# Point mutations in a minibinder against an anti-sigma factor antagonist

The target is an anti-sigma factor antagonist from Streptosporangiaceae.

Target sequence: METFRMAAQHSDGSVLVTITGELDIATRPELCDYVDRLLRPRPGTLVLDLSEVTFMDACGLGALIILRRHATERGTRLAICGASSAVSSVISMTGLTPFFPVSPEAAAPFDGPQRRPPPEHVSTGTGGSGLYLIVGGNRFNL

Starting binder sequence: MTEKEILNELREALRGLLKRVEAAKAKAKTMAEKKAAGQKLLDAWFARMEKRLNGLSPELRELFKANARFMVKLAVLRSN

All structures and binding outcomes here are computed predictions, and none has been measured.

## Mutant 1: R69L

Predicted affinity after R69L stands about level with that of the starting design, our first reference. In helix 3 of the binder, R69 has no consistent partner on the target, and leucine only grazes the target's V135 and N138. Trading a charge for a hydrophobic group seems to matter little at so peripheral a site, and R69 stays.

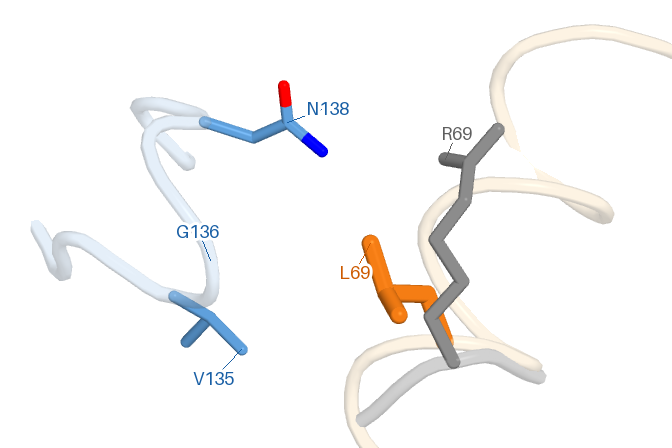
R69L, with the old side chain in gray, the new one in orange, and target residues V135, G136 and N138 in blue. Throughout, dashed lines are the polar contacts of just the one model drawn; the discussion ignores those that don't recur across predictions.

## Mutant 2: L18A

L18A gives a far worse predicted binder. In helix 1, L18 rests against the target's F55, whereas the alanine mutant cannot be placed on the target with confidence. A methyl group is probably too short to cover the aromatic ring as leucine does. The reference keeps L18.

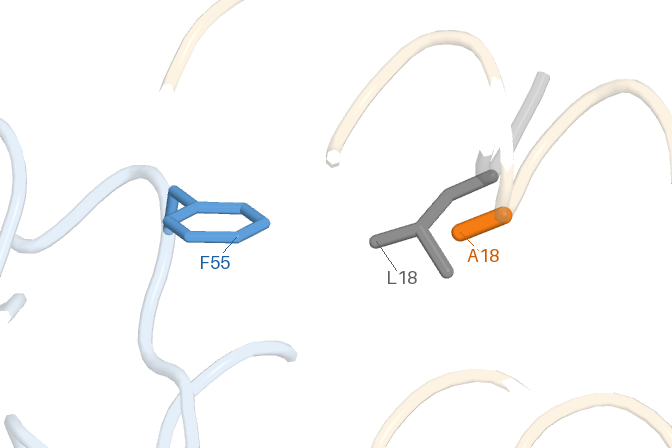
L18A beside the target's F55.

## Mutant 3: K73Q

For modelled binding to the target, K73Q is highly beneficial. K73, in helix 3, makes no lasting contact, and glutamine only brushes the target's V135 and N138. Elsewhere, the binder's F70 gains packing against target residues L133 and F140, while its L7 shifts from the target's I25 to A26.

Removing a positive charge while staying polar may help this helix settle against the target's largely hydrophobic C-terminal stretch. The benefit would then be mostly indirect. This mutant becomes the reference.

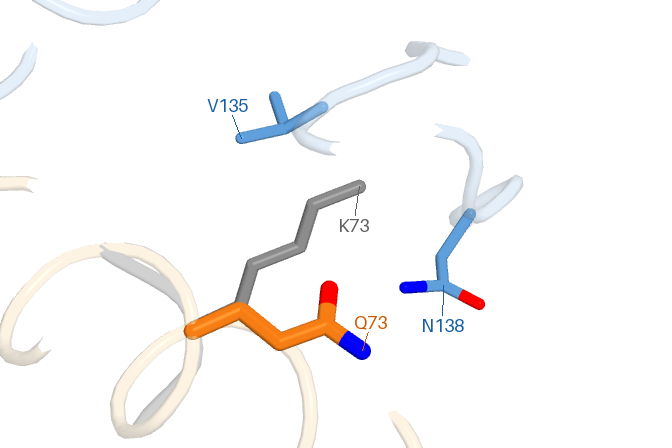
K73Q with target residues V135 and N138, the old binder superimposed on the new pose.

## Mutant 4: L7F

L7F marks a large predicted regression from the reference. L7, in helix 1, lies against the target's A26, and with phenylalanine there is no reliable bound arrangement. Both side chains are hydrophobic, so the likely difficulty is the size and flat shape of the ring. L7 is retained.

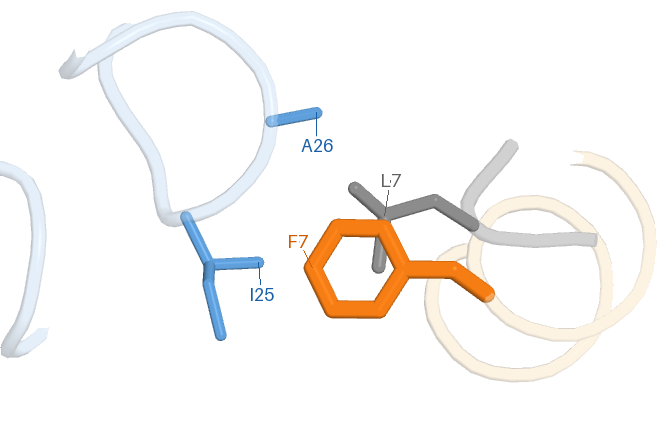
L7F near target residues I25 and A26.

## Mutant 5: S79P

Here S79P raises predicted binding. The position lies in the loop at the binder's C-terminus, and neither serine nor proline keeps contact with the target, so the contacts do not explain the gain. Proline restricts backbone motion and might steady the end of the chain. The new reference carries K73Q and S79P.

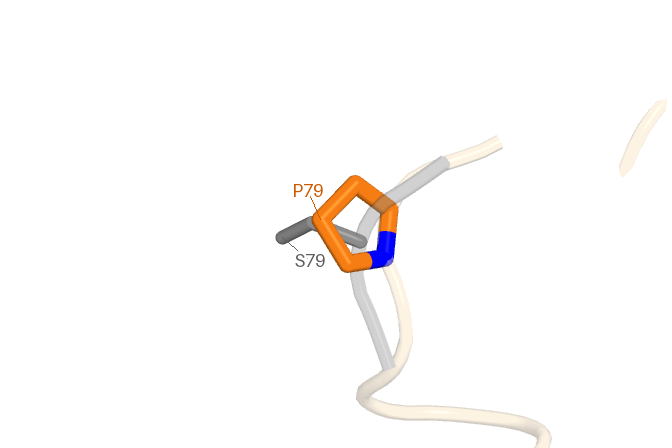
S79P, with no target residue near enough to be drawn.

## Mutant 6: N67M

The computed affinity of the N67M mutant comes out far behind that of the reference. From helix 3, N67 hydrogen bonds to the target's D57 and to the backbone of A58, while nestling against D57 and C59. The methionine mutant has no dependable docked position. Its longer, nonpolar side chain cannot reproduce the hydrogen bonding of an amide, which plausibly accounts for the loss. N67 stays.

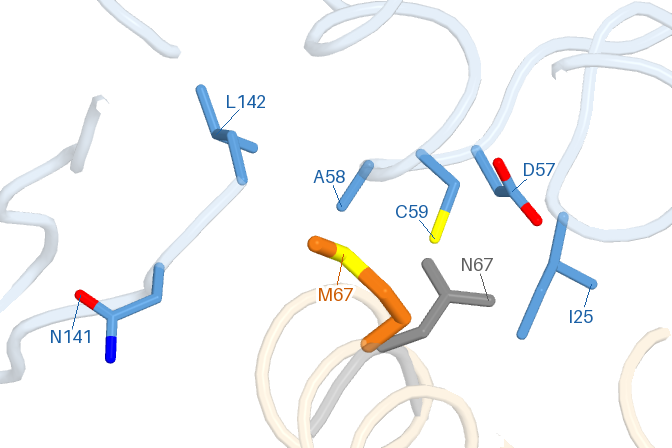
N67M overlaid on the earlier design's pose, with target residues including D57, A58 and C59.

## Mutant 7: R11Y

Expected affinity after R11Y stands far below that of the reference. R11, in helix 1, forms salt bridges with the target's E22 and D24 and lies against D24 and A26. With tyrosine, the binder's placement becomes uncertain. A neutral ring cannot form those salt bridges and probably suits this acidic loop poorly. The mutation is dropped.

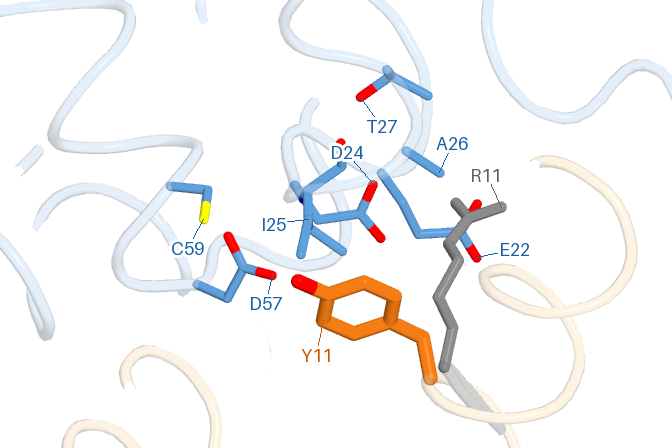
R11Y overlaid on the earlier design's pose, with target residues including E22, D24 and A26.

## Mutant 8: N67S

N67S yields a much weaker binder in the prediction. Serine at this helix 3 site still hydrogen bonds to the target's D57, but it loses asparagine's bond to the A58 backbone and its packing against D57 and C59. Polarity alone appears insufficient: the side chain also needs the reach and geometry to engage these partners together. The reference is unchanged.

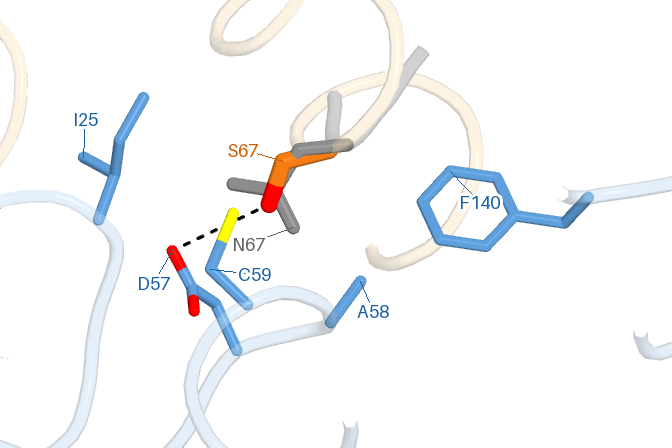
N67S among target residues I25, D57, A58, C59 and F140.

## Mutant 9: N67F

For predicted binding, N67F is very harmful. Asparagine's hydrogen bonds to the target's D57 and A58 give way to a complex that cannot be modelled with confidence. Phenylalanine would bring a bulky nonpolar ring up to a carboxylate and a stretch of backbone, probably leaving their polar groups unsatisfied. Helix 3 keeps N67.

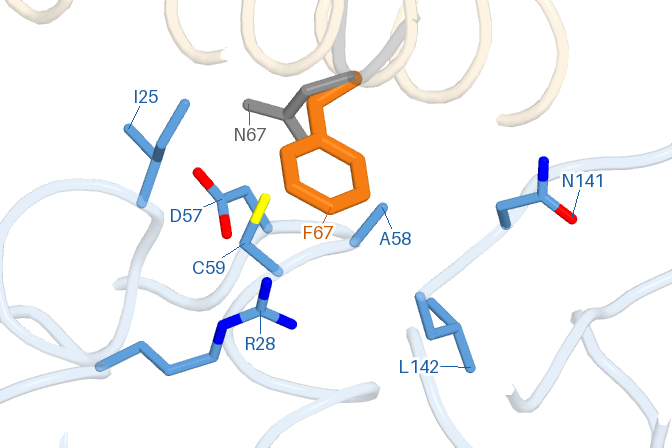
N67F superimposed on the earlier design's pose, with target residues including I25, D57, A58 and C59.

## Mutant 10: L74W

L74W is a large step back from the reference in modelled binding. In the reference, L74 of helix 3 sits against the target's T94, while tryptophan meets V90 and M93 instead. Those hydrophobic partners look reasonable, but leucine also reaches them in the starting design. The contacts alone give no clear cause, though the large indole may hinder a close fit of the helix. L74 remains.

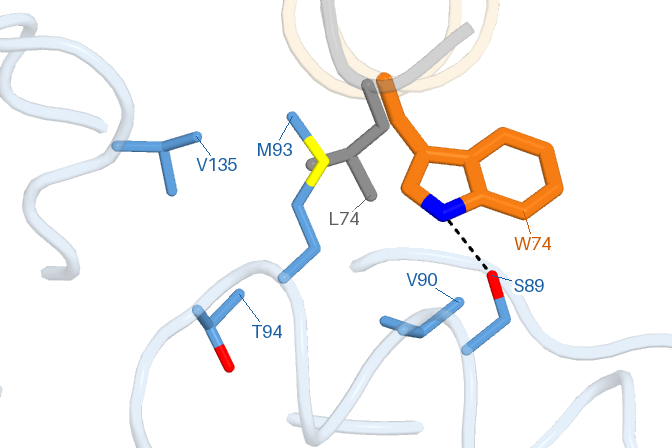
L74W with target residues S89, V90, M93, T94 and V135.

## Mutant 11: F70Y

Here F70Y sharply lowers computed binding. F70, in helix 3, fits against the target's A58, T94, L133, V135 and F140. Tyrosine keeps A58 and T94 but loses the partners in the C-terminal stretch. Its only addition is a hydroxyl, which is probably costly to bury among these hydrophobic side chains. The reference keeps F70.

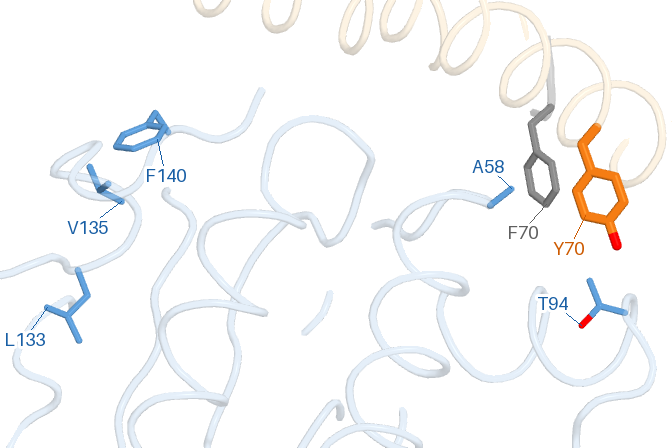
F70Y among target residues A58, T94, L133, V135 and F140.

## Mutant 12: Q73I

Set against the reference, the predicted affinity of Q73I falls far behind. Where glutamine in helix 3 skims the target's V135 and N138, isoleucine packs against both and against F140. The binder's M71 also gains contact with the target's F55.

More contact therefore need not mean a better design, and these contacts do not explain the loss. Since glutamine outperforms both lysine and isoleucine, the site may prefer a neutral polar group. Q73 is kept.

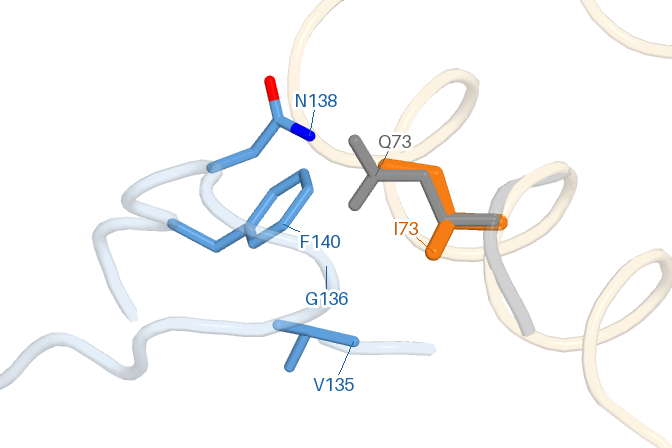
Q73I beside target residues V135, G136, N138 and F140.

## Mutant 13: R69A

Modelled affinity after R69A stands roughly level with that of the reference. Neither side chain holds a contact with the target from this helix 3 position, although the binder's Q73 now rests against the target's V135. Together with R69L, this suggests that the arginine contributes little to the interface. The mutation is not carried forward.

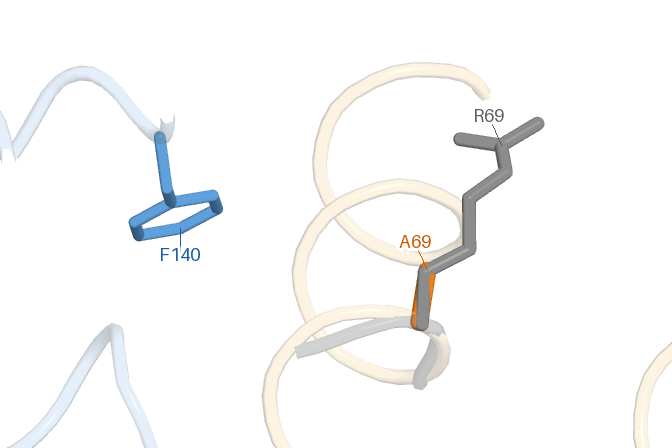
R69A with the target's F140.

## Mutant 14: A66L

A66L makes a much poorer predicted binder. A66, in helix 3, touches the target's F140, and so does leucine, so no change of partner accounts for the result. One possibility is that the space beside the ring suits a methyl group and that leucine crowds it. A66 stays.

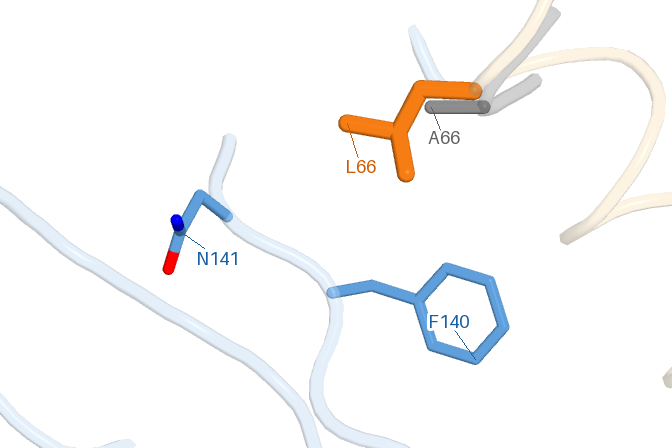
A66L next to target residues F140 and N141.

## Mutant 15: R11K

For expected binding, R11K is strongly detrimental. Lysine in helix 1 preserves the salt bridges to the target's E22 and D24 and the packing against D24, but loses A26. Meanwhile, the binder's L7 gains contact with the target's I25.

Positive charge is apparently not enough. Arginine's broad guanidinium group may offer a combination of charge, shape and hydrogen bonding that neither lysine nor tyrosine matches. R11 is retained.

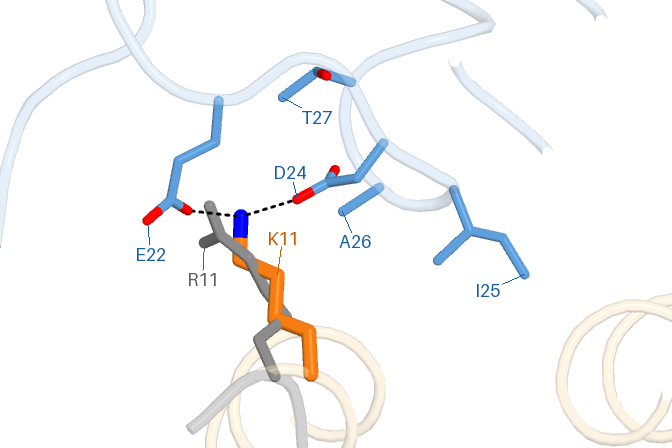
R11K with target residues E22, D24, I25, A26 and T27.

## Mutant 16: N67V

N67V represents a steep decline from the reference in predicted binding. No trustworthy bound structure emerges to compare with asparagine's contacts at the target's D57, A58 and C59. Valine is close to asparagine in size, so the missing amide is a likelier cause than bulk. The reference stands.

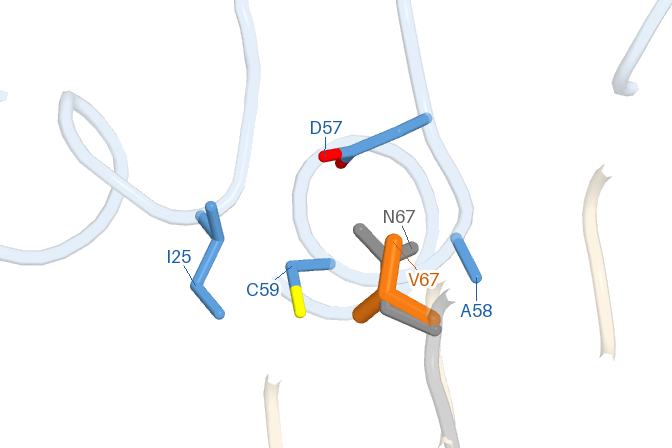
N67V overlaid on the earlier design's pose, with target residues I25, D57, A58 and C59.

## Mutant 17: N67Y

Here N67Y greatly lowers modelled binding. The binder's position is left in doubt, so no contacts can be assigned to the tyrosine. Its hydroxyl can hydrogen bond, but at the far end of a ring it is probably misplaced for asparagine's partners, the target's D57 and the A58 backbone. N67 stays in helix 3.

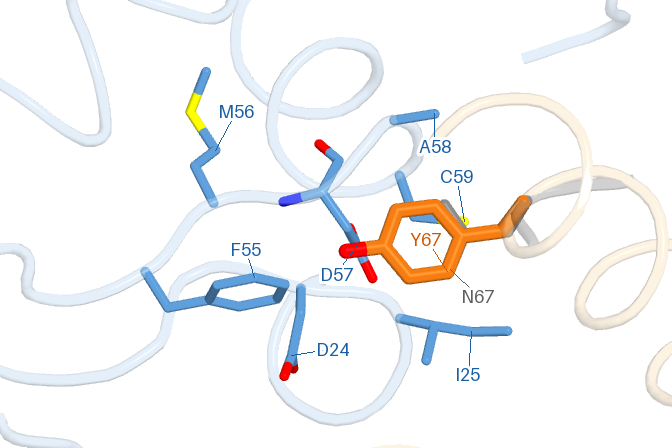
N67Y superimposed on the earlier design's pose, with target residues including F55, D57, A58 and C59.

## Mutant 18: E12R

The computed affinity of the E12R mutant comes out ahead of that of the reference. E12, in helix 1, has no stable target contact, and arginine just reaches the target's M1. The binder also gains packing elsewhere, with L7 against the target's I25 and M71 against its F55.

So light a touch on M1 seems unlikely to explain the gain. Reversing the charge next to the binder's R11 may instead make helix 1 more complementary to the target's acidic E22 and D24. E12R is carried forward.

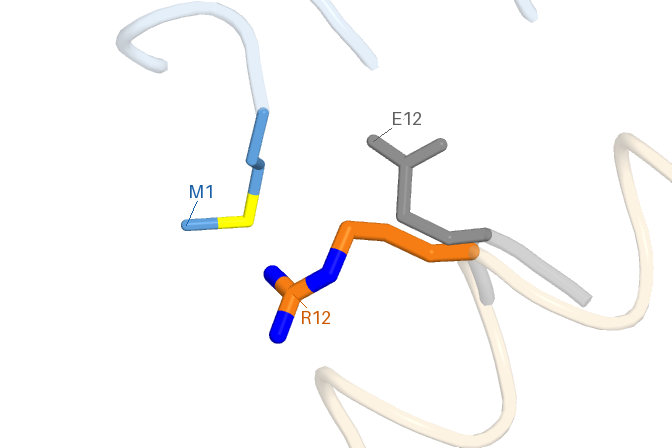
E12R beside the target's M1.

## The resulting design

The best design combines E12R, K73Q and S79P. It is predicted to bind far better than the starting design, and its interface is modelled with confidence.

Final binder sequence: MTEKEILNELRRALRGLLKRVEAAKAKAKTMAEKKAAGQKLLDAWFARMEKRLNGLSPELRELFKANARFMVQLAVLRPN

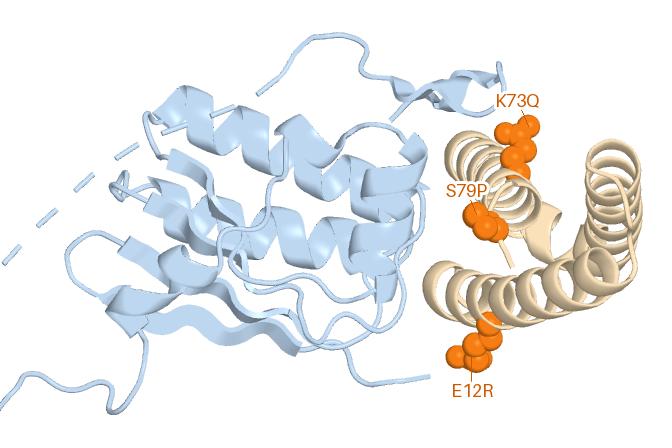
The whole final complex, with the target in pale blue, the binder in pale orange, and the side chains changed by E12R, K73Q and S79P as orange spheres.

## What this target wants from a binder

On helix 1, the predictions favor arginine facing the target's acidic loop. The binder's R11 pairs with E22 and D24, and its R15 with E22. Neither lysine nor tyrosine substitutes at position 11, and arginine is preferred to glutamate at position 12. Leucines supply hydrophobic packing, L7 against the target's I25 and A26 and L18 against its F55.

On helix 3, the predictions favor asparagine at position 67, whose compact amide engages the target's D57 and the A58 backbone. Methionine, serine, phenylalanine, valine and tyrosine all fare far worse. Nonpolar side chains lie further along, F70 against the target's A58 and T94 and L74 against its V90 and M93. The final model also places binder residues L60, L63 and F64 on the target's I25, M71 on its F55 and D57, and R78 on its S89 and M93, although these, like R15, are not tested by mutation.

At the binder's margins, the predictions favor glutamine at position 73 and proline at 79, while position 69 tolerates both substitutions tried. They argue against enlarging L7, A66 or L74, trimming L18, adding a hydroxyl to F70, or placing isoleucine at position 73.